# A nanobody against a PilZ domain

An aspartate on a surface loop sets a negative charge between two different stretches of this target, a basic segment near the N-terminus and a patch of hydrophobic side chains. The target is a PilZ domain-containing protein from Alkalimarinus, and the binder is a 116-residue nanobody. All structures and binding outcomes here come from computation, not measurement.

Target sequence: MPLAAEKRKHPRIKVSFDVEVRHPLNGVAHYQTRDMSDTGMFVISKASEIVAQEGEIVRVLIETASFVEPMTVDMRVVRHTSDGKALSFI

Starting nanobody: QVQLQESGGGLVQAGGSLRLSCVASGRSISNNSVVWFRQAPGKERKFVAAIIRGLLVYAESVKGRFTISRDNAKNTVHLQMNSLKPEDTAVYYCHSYDSRYDEDYWGKGTQVTVSS

In silico complex, binder last:
Amino acid sequence: MPLAAEKRKHPRIKVSFDVEVRHPLNGVAHYQTRDMSDTGMFVISKASEIVAQEGEIVRVLIETASFVEPMTVDMRVVRHTSDGKALSFI
Amino acid sequence: QVQLQESGGGLVQAGGSLRLSCVASGRSISNNSVVWFRQAPGKERKFVAAIIRGLLVYAESVKGRFTISRDNAKNTVHLQMNSLKPEDTAVYYCHSYDSRYDEDYWGKGTQVTVSS
């Protein structure tokens, strides 16, 4: 049994596909993902591109790409960083 | 409480096909994320294909050749691998995350060897 400090966390997979992030009042923005996991995704953006504040819920459209099915999900904005935004599935 | 067991690996000639299975025992994984990884000797474990919240996602190197699918009646996730190449040679592992319990599970892996 591995040590507690060695617990495998939600492995991140590096994938790049287009998403549309829609805030109910502030409009839409388009990003590409950097990675995703079982619990969410990280999208690439400039720090100044803020459509939704931390803690807010956005509607994310996963745009048609050659390796994913189109879908729409609600996500919570977890964090803004200098190179992107962390979003979690609800 | 969940154990994952991969099967279906083996030796196959380039251009051939294999179908891997990841069978869960214990609780159902029907609502879990499932990710296949592979690891060649001396290399880092790499992503292959995943079902995450209903999304089907593939590594670029396998797109069009591999298909991930789920059979909830058998508590199983499959990886159909077609047009196999020697560079697909690796141990393949399945991983499942159950958000209801915040639990991660890994299988022990199954060897795939593709001869030229």
């Amino acid at each position: 049994m591995p040590l507690a400090a060695e617990k495998r966390k939600h492995p991140r997979i590096k994938v790049s596909f287009d998403v549309e992030v829609r805030h109910p009042l502030n409009g839409v923005a388009h990003y590409q993902t950097r990675d995703m996991s079982d619990t969410g995704m990280f999208v690439i953006s400039k720090a100044s591109e803020i459509v939704a504040q931390e803690g807010e819920i956005v509607r994310v459209l996963i745009e048609t790409a050659s390796f994913v099915e189109p879908m729409t999900v609600d996500m919570r904005v977890v964090r803004h960083t200098s190179d992107g935004k962390a979003l979690s599935f609800i | 409480q969940v154990q994952l067991q991969e099967s279906g690996g083996g030796l196959v000639q380039a251009g051939g096909s294999l179908r891997l299975s990841c069978v869960a025992s214990g609780r159902s994984i029907s609502n879990n994320s499932v990710v296949w990884f592979r690891q060649a000797p001396g290399k880092e474990r790499k992503f292959v294909a995943a079902i995450i919240r209903g999304l089907l996602v593939y590594a670029e190197s396998v797109k069009g050749r591999f298909t991930i699918s789920r059979d909830n009646a058998k508590n199983t996730v499959h990886l159909q691998m077609n047009s196999l190449k020697p560079e697909d040679t690796a141990v393949y592992y399945c991983h499942s995350y159950d958000s209801r319990y915040d639990e991660d599970y890994w299988g022990k892996g199954t060897q795939v060897t593709v001869s030229s």

Numbering runs sequentially along each chain, without an antibody scheme. Every mutation is in the nanobody, and each mutant is made from and compared with the incumbent, the best design so far.

## Around the Asp38 loop and the CDR2 flank

Problem: Tyr58, in CDR2, has no lasting contact with the target. What does Tyr58 to Leu do?

Solution: Predicted binding is about the same, and the starting design stays the incumbent. Leucine makes no steady contact either, so the ring appears to contribute little.

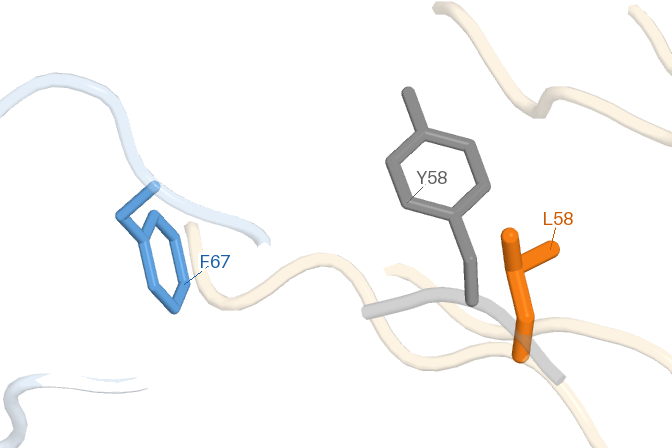
Tyr58 to Leu near target Phe67, with the old side chain in gray, the new one in orange and the target in blue. These views use one predicted model apiece and draw its polar contacts as dashes; the text counts only contacts that most of the models share.

Problem: Ser33, in CDR1, lies against the target's Asp38. How does Ser33 to Arg fare?

Solution: The mutant is predicted to bind far worse and is dropped. No reliable binding arrangement emerges. Arginine complements aspartate in charge, but it may be too large for the space serine occupies.

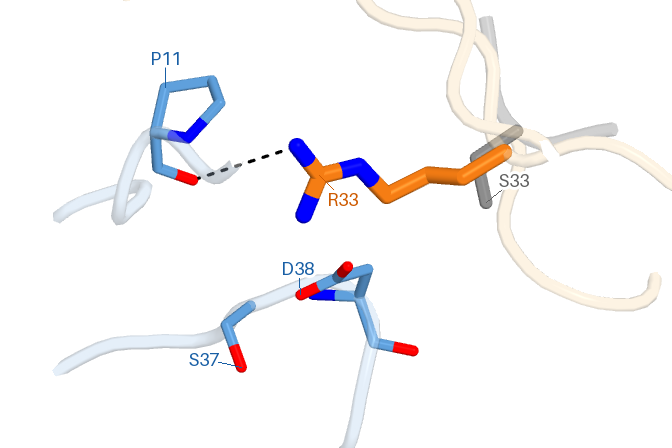
Ser33 to Arg, with target Pro11, Ser37 and Asp38.

Problem: Does Tyr58 to Ile, a branched replacement for the tyrosine that makes no steady contact, change anything?

Solution: Predicted binding hardly moves, so tyrosine stays. Isoleucine reaches the target's Ser66, but this peripheral contact seems to be worth little.

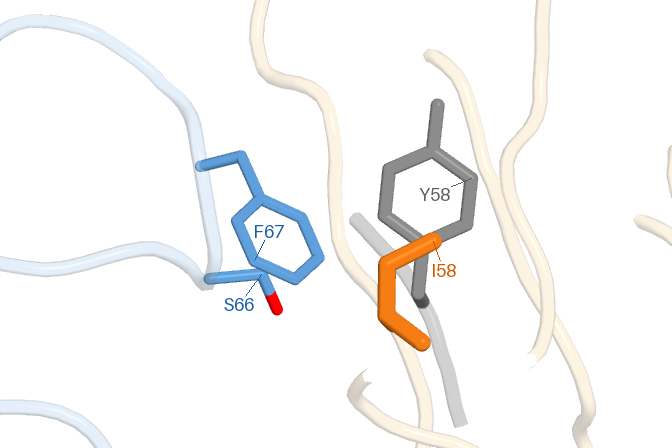
Tyr58 to Ile, with target Ser66 and Phe67.

Problem: Tyr97, in CDR3, rests against the target's His10, Asp38 and Thr39. What follows from Tyr97 to Leu?

Solution: The mutant is predicted to bind about as well, and the incumbent stands. Leucine keeps His10 and Asp38 but loses Thr39. The binder's Arg53 moves its hydrogen bond from the backbone of target Ile90 to that of Asp38, binder Asp102 bonds to His10, and binder Ile52 leaves target Phe89. These gains and losses may cancel, and an aromatic ring seems dispensable here.

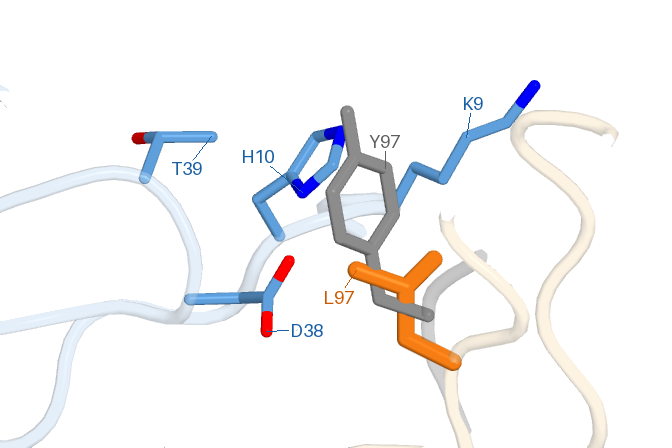
Tyr97 to Leu, with target Lys9, His10, Asp38 and Thr39.

Problem: What happens with Ser33 to Tyr, which puts an uncharged ring where serine meets the target's Asp38?

Solution: Predicted binding is far worse, and serine stays. Again the nanobody cannot be placed with confidence. Tyrosine and arginine differ in charge but share bulk, which points to crowding.

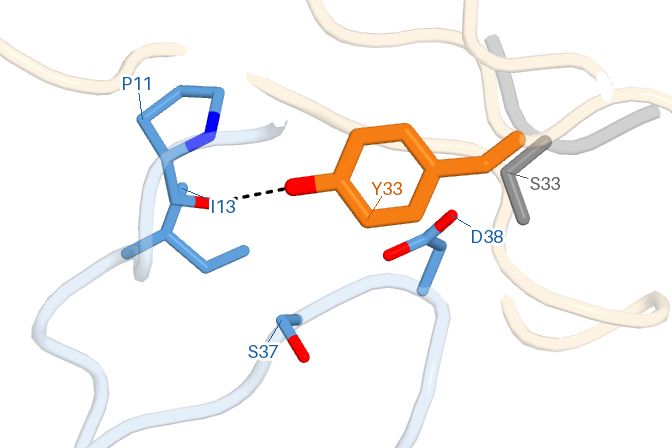
Ser33 to Tyr, with target Pro11, Ile13, Ser37 and Asp38.

## In and around CDR2

Problem: Arg53, in CDR2, leans on the target's Phe89 and hydrogen bonds to the backbone of Ile90. What comes of Arg53 to Lys?

Solution: This mutant is predicted to bind better and becomes the incumbent. Lysine keeps Phe89 but gives up the hydrogen bond. Elsewhere, the binder's Arg45 bonds to the backbone of target Glu6 and touches Lys7, while binder His95 bonds to the backbone of target Lys9. The slimmer side chain may let the nanobody settle against the N-terminal segment, though that link is indirect.

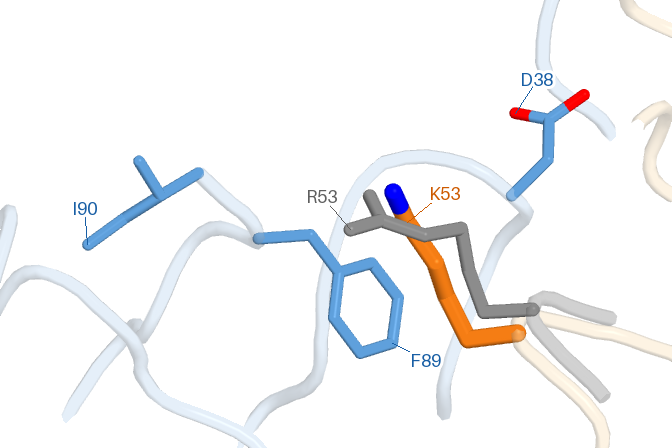
Arg53 to Lys, with target Asp38, Phe89 and Ile90.

Problem: Leu55, in CDR2, now sits among the target's Phe17, Met36, Ile62, Val68 and Met71. Does its isomer, through Leu55 to Ile, behave differently?

Solution: The prediction is for better binding, and this mutant takes over, carrying Lys53 with it. The nanobody shifts, and isoleucine keeps Met36, Ile62 and Met71 while exchanging Phe17 and Val68 for Phe89. Binder Ser33 gains a hydrogen bond to target Asp38, although binder Arg45 loses its new contacts. Both isomers are hydrophobic, so branching closer to the backbone probably suits the shape of this patch.

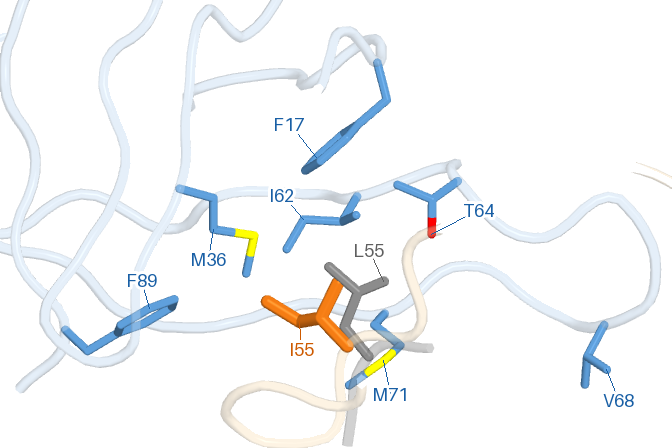
Leu55 to Ile, with target Phe17, Met36, Ile62, Met71 and Phe89.

Problem: Leu56, in CDR2, only grazes the target's Thr64. What is the effect of Leu56 to Lys?

Solution: The mutant is predicted to bind worse and is set aside. Lysine lies against target Phe67, but binder Ser33 loses its hydrogen bond to Asp38, and binder Ile52 trades target Ile13 for Asp38 and Phe89. A long, charged side chain at this edge may pull the loop out of its better position.

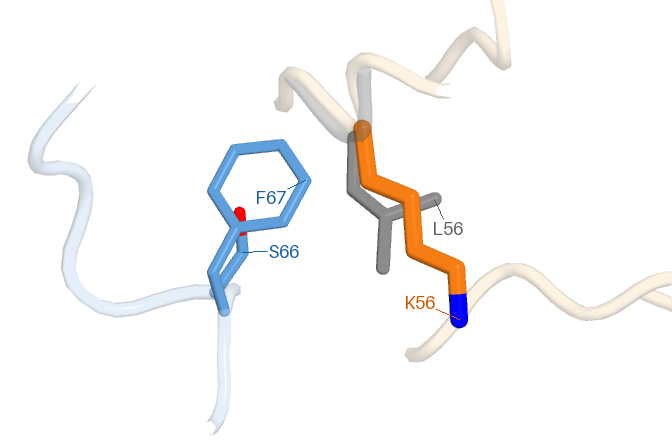
Leu56 to Lys, with target Ser66 and Phe67.

Problem: Val34, in CDR1, makes no steady contact with the target. Does Val34 to Thr matter?

Solution: Predicted binding is essentially unchanged, and valine remains. Threonine has a similar shape and also stays clear of the target, which probably explains the tolerance.

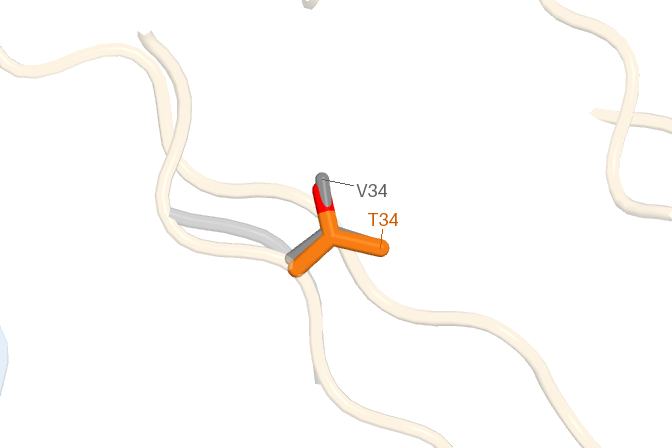
Val34 to Thr, with no target residue near enough to be drawn.

Problem: Val57, in CDR2, touches the target's Phe17. How does the extra carbon of Val57 to Leu affect the fit?

Solution: Worse binding is predicted, so the incumbent holds. Leucine reaches target Met36 as well as Phe17, yet binder Ser33 no longer bonds to Asp38 and binder Ile52 loses target Ile13. The added length may prop the surfaces apart.

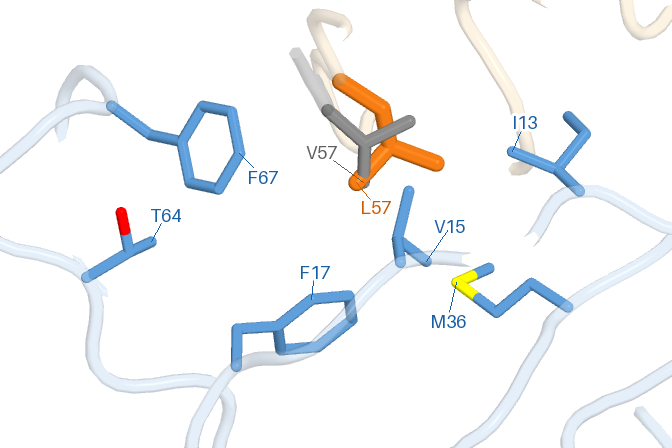
Val57 to Leu, with target Ile13, Val15, Phe17 and Met36.

Problem: What about Val57 to Met, which offers the target's Phe17 a longer, flexible neighbor in place of valine?

Solution: This one is predicted to bind far worse and is discarded. Methionine also touches Phe17 and Met36, and the binder's Ser33 bond is again lost, while binder Ile52 leaves both Ile13 and Ser37 of the target. With leucine, this suggests that length is costly here even when it adds hydrophobic contact.

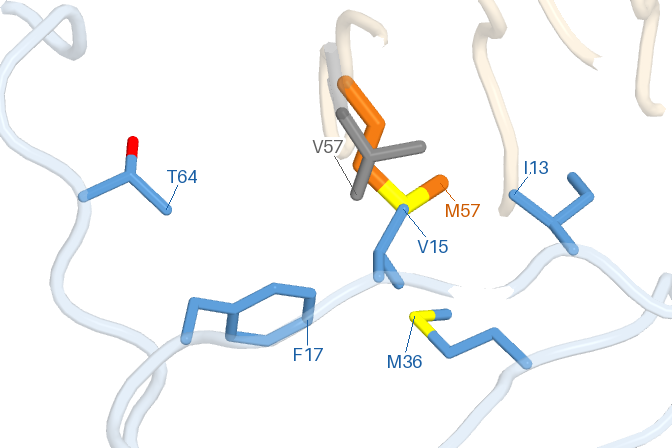
Val57 to Met, with target Ile13, Val15, Phe17 and Met36.

## From Lys9 to the Met36 strand

Problem: Asp102, in CDR3, holds the target's Lys9 through a salt bridge and a backbone hydrogen bond. What does Asp102 to Ala do?

Solution: Predicted binding becomes far worse, and aspartate is kept. Alanine has no steady target contact, and the binder's His95 and Tyr97 also let go of Lys9. The charge pair probably anchors this segment so that neighboring contacts can form.

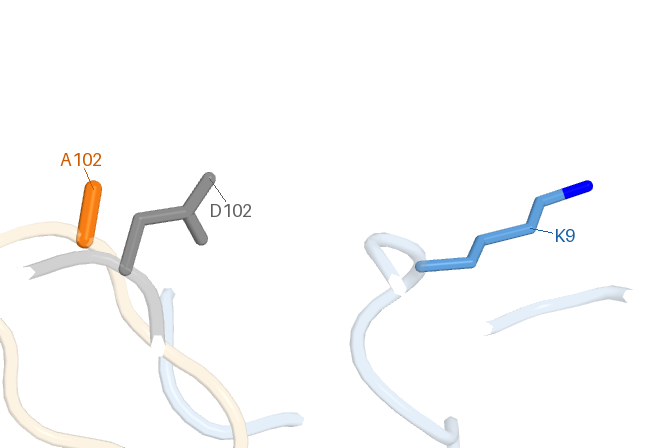
Asp102 to Ala, with target Lys9.

Problem: Ile52, in CDR2, fits against the target's Ile13, Met36 and Ser37. How does Ile52 to Leu compare?

Solution: The mutant is predicted to bind far worse, so isoleucine stays. Leucine keeps Met36 and Ser37 but swaps hydrophobic Ile13 for charged Asp38, and the binder's His95 and Tyr97 lose target Lys9. Since the isomers match in size, shape is the likely cause.

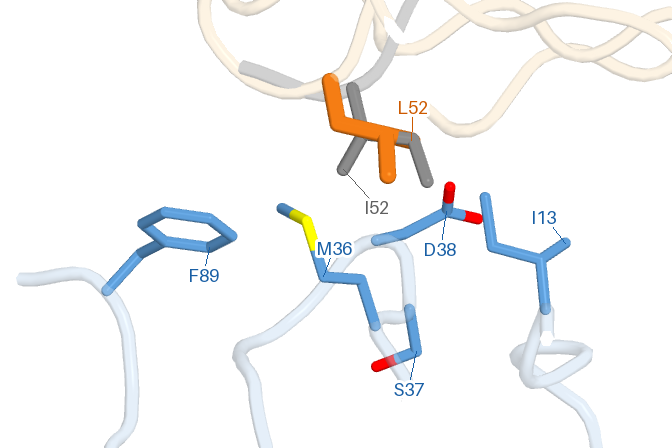
Ile52 to Leu, with target Ile13, Met36, Ser37 and Asp38.

Problem: Ser33 now both touches the target's Asp38 and hydrogen bonds to it. What results from Ser33 to Lys?

Solution: Far worse binding is predicted, and the mutant is rejected. It has no dependable placement on the target. Like arginine and tyrosine, lysine is much longer than serine, and its favorable charge apparently cannot make up for that.

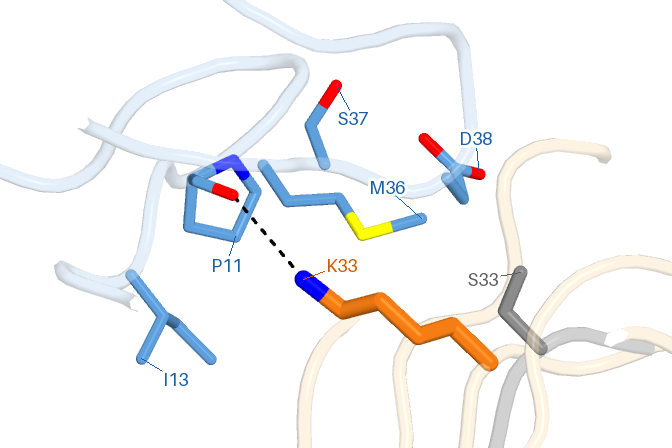
Ser33 to Lys, with target Pro11, Ile13, Ser37 and Asp38.

Problem: What does Ile52 to His do at the spot where isoleucine meets the target's Ile13, Met36 and Ser37?

Solution: It is predicted to bind far worse, leaving the incumbent in place. No trustworthy complex emerges, so new contacts cannot be assigned. A flat, polar ring plausibly fits poorly in a space that does not even accept leucine.

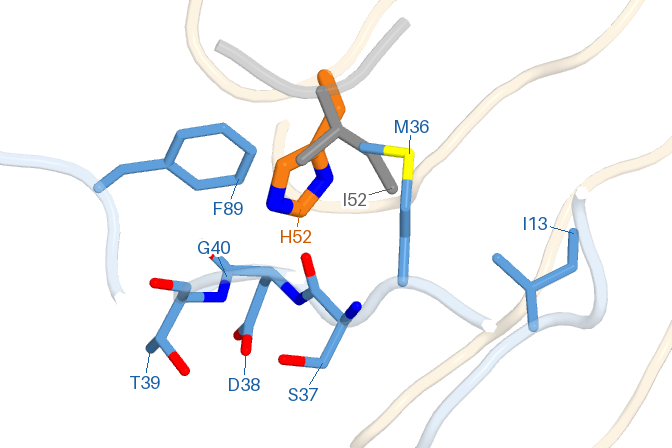
Ile52 to His, with target Ile13, Met36, Ser37, Asp38 and Phe89.

## CDR3 beside His10

Problem: Asp104, in CDR3, touches the target's Lys9, and in the starting design it lay close to the like-charged Asp38. What comes of Asp104 to Ile?

Solution: The mutant is predicted to bind better and is the new incumbent. Isoleucine contacts both Lys9 and His10, and the nanobody shifts. Binder His95 now hydrogen bonds to Asp38 instead of the Lys9 backbone, while binder Ile52 trades target Ile13 for Asp38 and Phe89. Removing a negative charge may ease the approach to Asp38, and the added nonpolar contact may also help.

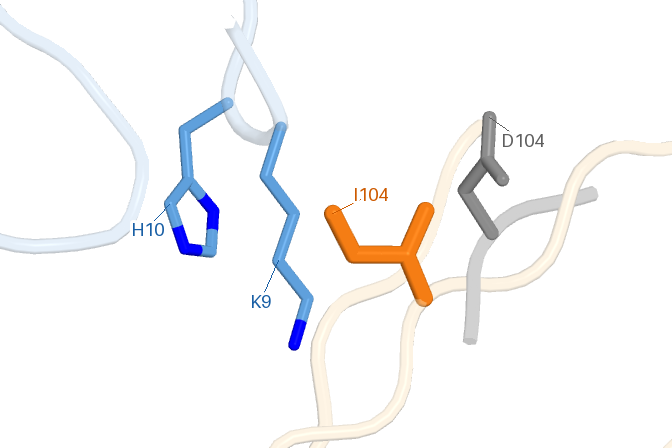
Asp104 to Ile, with target Lys9 and His10.

Problem: Tyr97 lies against the target's His10, Asp38 and Thr39. How does Tyr97 to Arg fare there?

Solution: Predicted binding is far worse, and tyrosine is retained. Arginine forms a salt bridge with Asp38 and a hydrogen bond to His10, but the nanobody moves. Binder His95 loses Asp38, and binder Asp102 loses its backbone bond to target Lys9. Since neutral leucine was tolerated in an earlier design, the charged arginine may be displacing more useful interactions than it supplies.

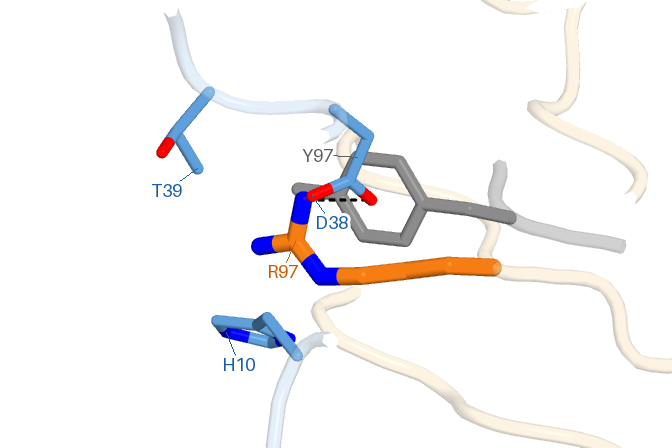
Tyr97 to Arg, with target His10, Asp38 and Thr39.

## The whole interface

The best design combines Arg53 to Lys, Leu55 to Ile and Asp104 to Ile. It is predicted to bind far better than the starting nanobody, with moderate confidence in the modelled interface.

Final nanobody: QVQLQESGGGLVQAGGSLRLSCVASGRSISNNSVVWFRQAPGKERKFVAAIIKGILVYAESVKGRFTISRDNAKNTVHLQMNSLKPEDTAVYYCHSYDSRYDEIYWGKGTQVTVSS

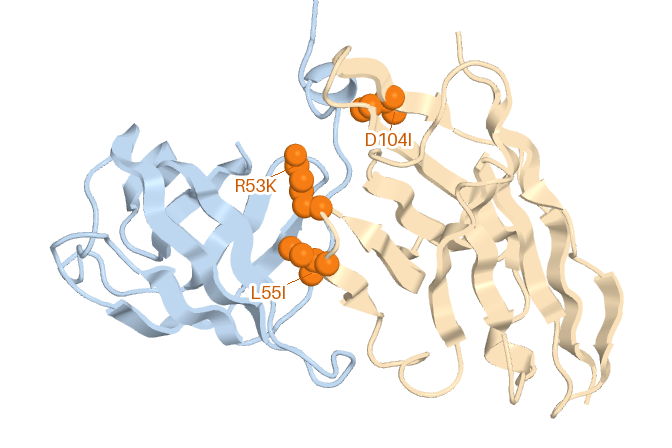
The final complex, with the target in pale blue, the binder in pale orange and the side chains that differ from the start as orange spheres.

On the target's hydrophobic patch, the predictions favor compact, beta-branched binder residues: Ile52 against Met36 and Phe89, Ile55 against Ile62, Met71 and Phe89, and Val57 against Val15 and Phe17. Beside them, lysine is preferred to arginine at 53, and leucine to lysine at 56. The binder's framework residues Phe37, Phe47 and Trp106 cover target Pro11 and Ile13, though their importance is untested.

At target Asp38, the predictions favor hydrogen bonds from the binder's small Ser33 and from His95, with a neutral residue at 97. Target Lys9 calls for the acidic Asp102, while nearby position 104 does better with isoleucine than with another aspartate. Binder positions 34 and 58 tolerate the changes tried.

The changes to avoid are bulk at 33, leucine or histidine at 52, extra length at 57 and loss of the acid at 102. Placing a positive charge at 33 or 97 to meet Asp38 is also disfavored: in these predictions, a new contact is a poor trade when it disturbs the surrounding fit.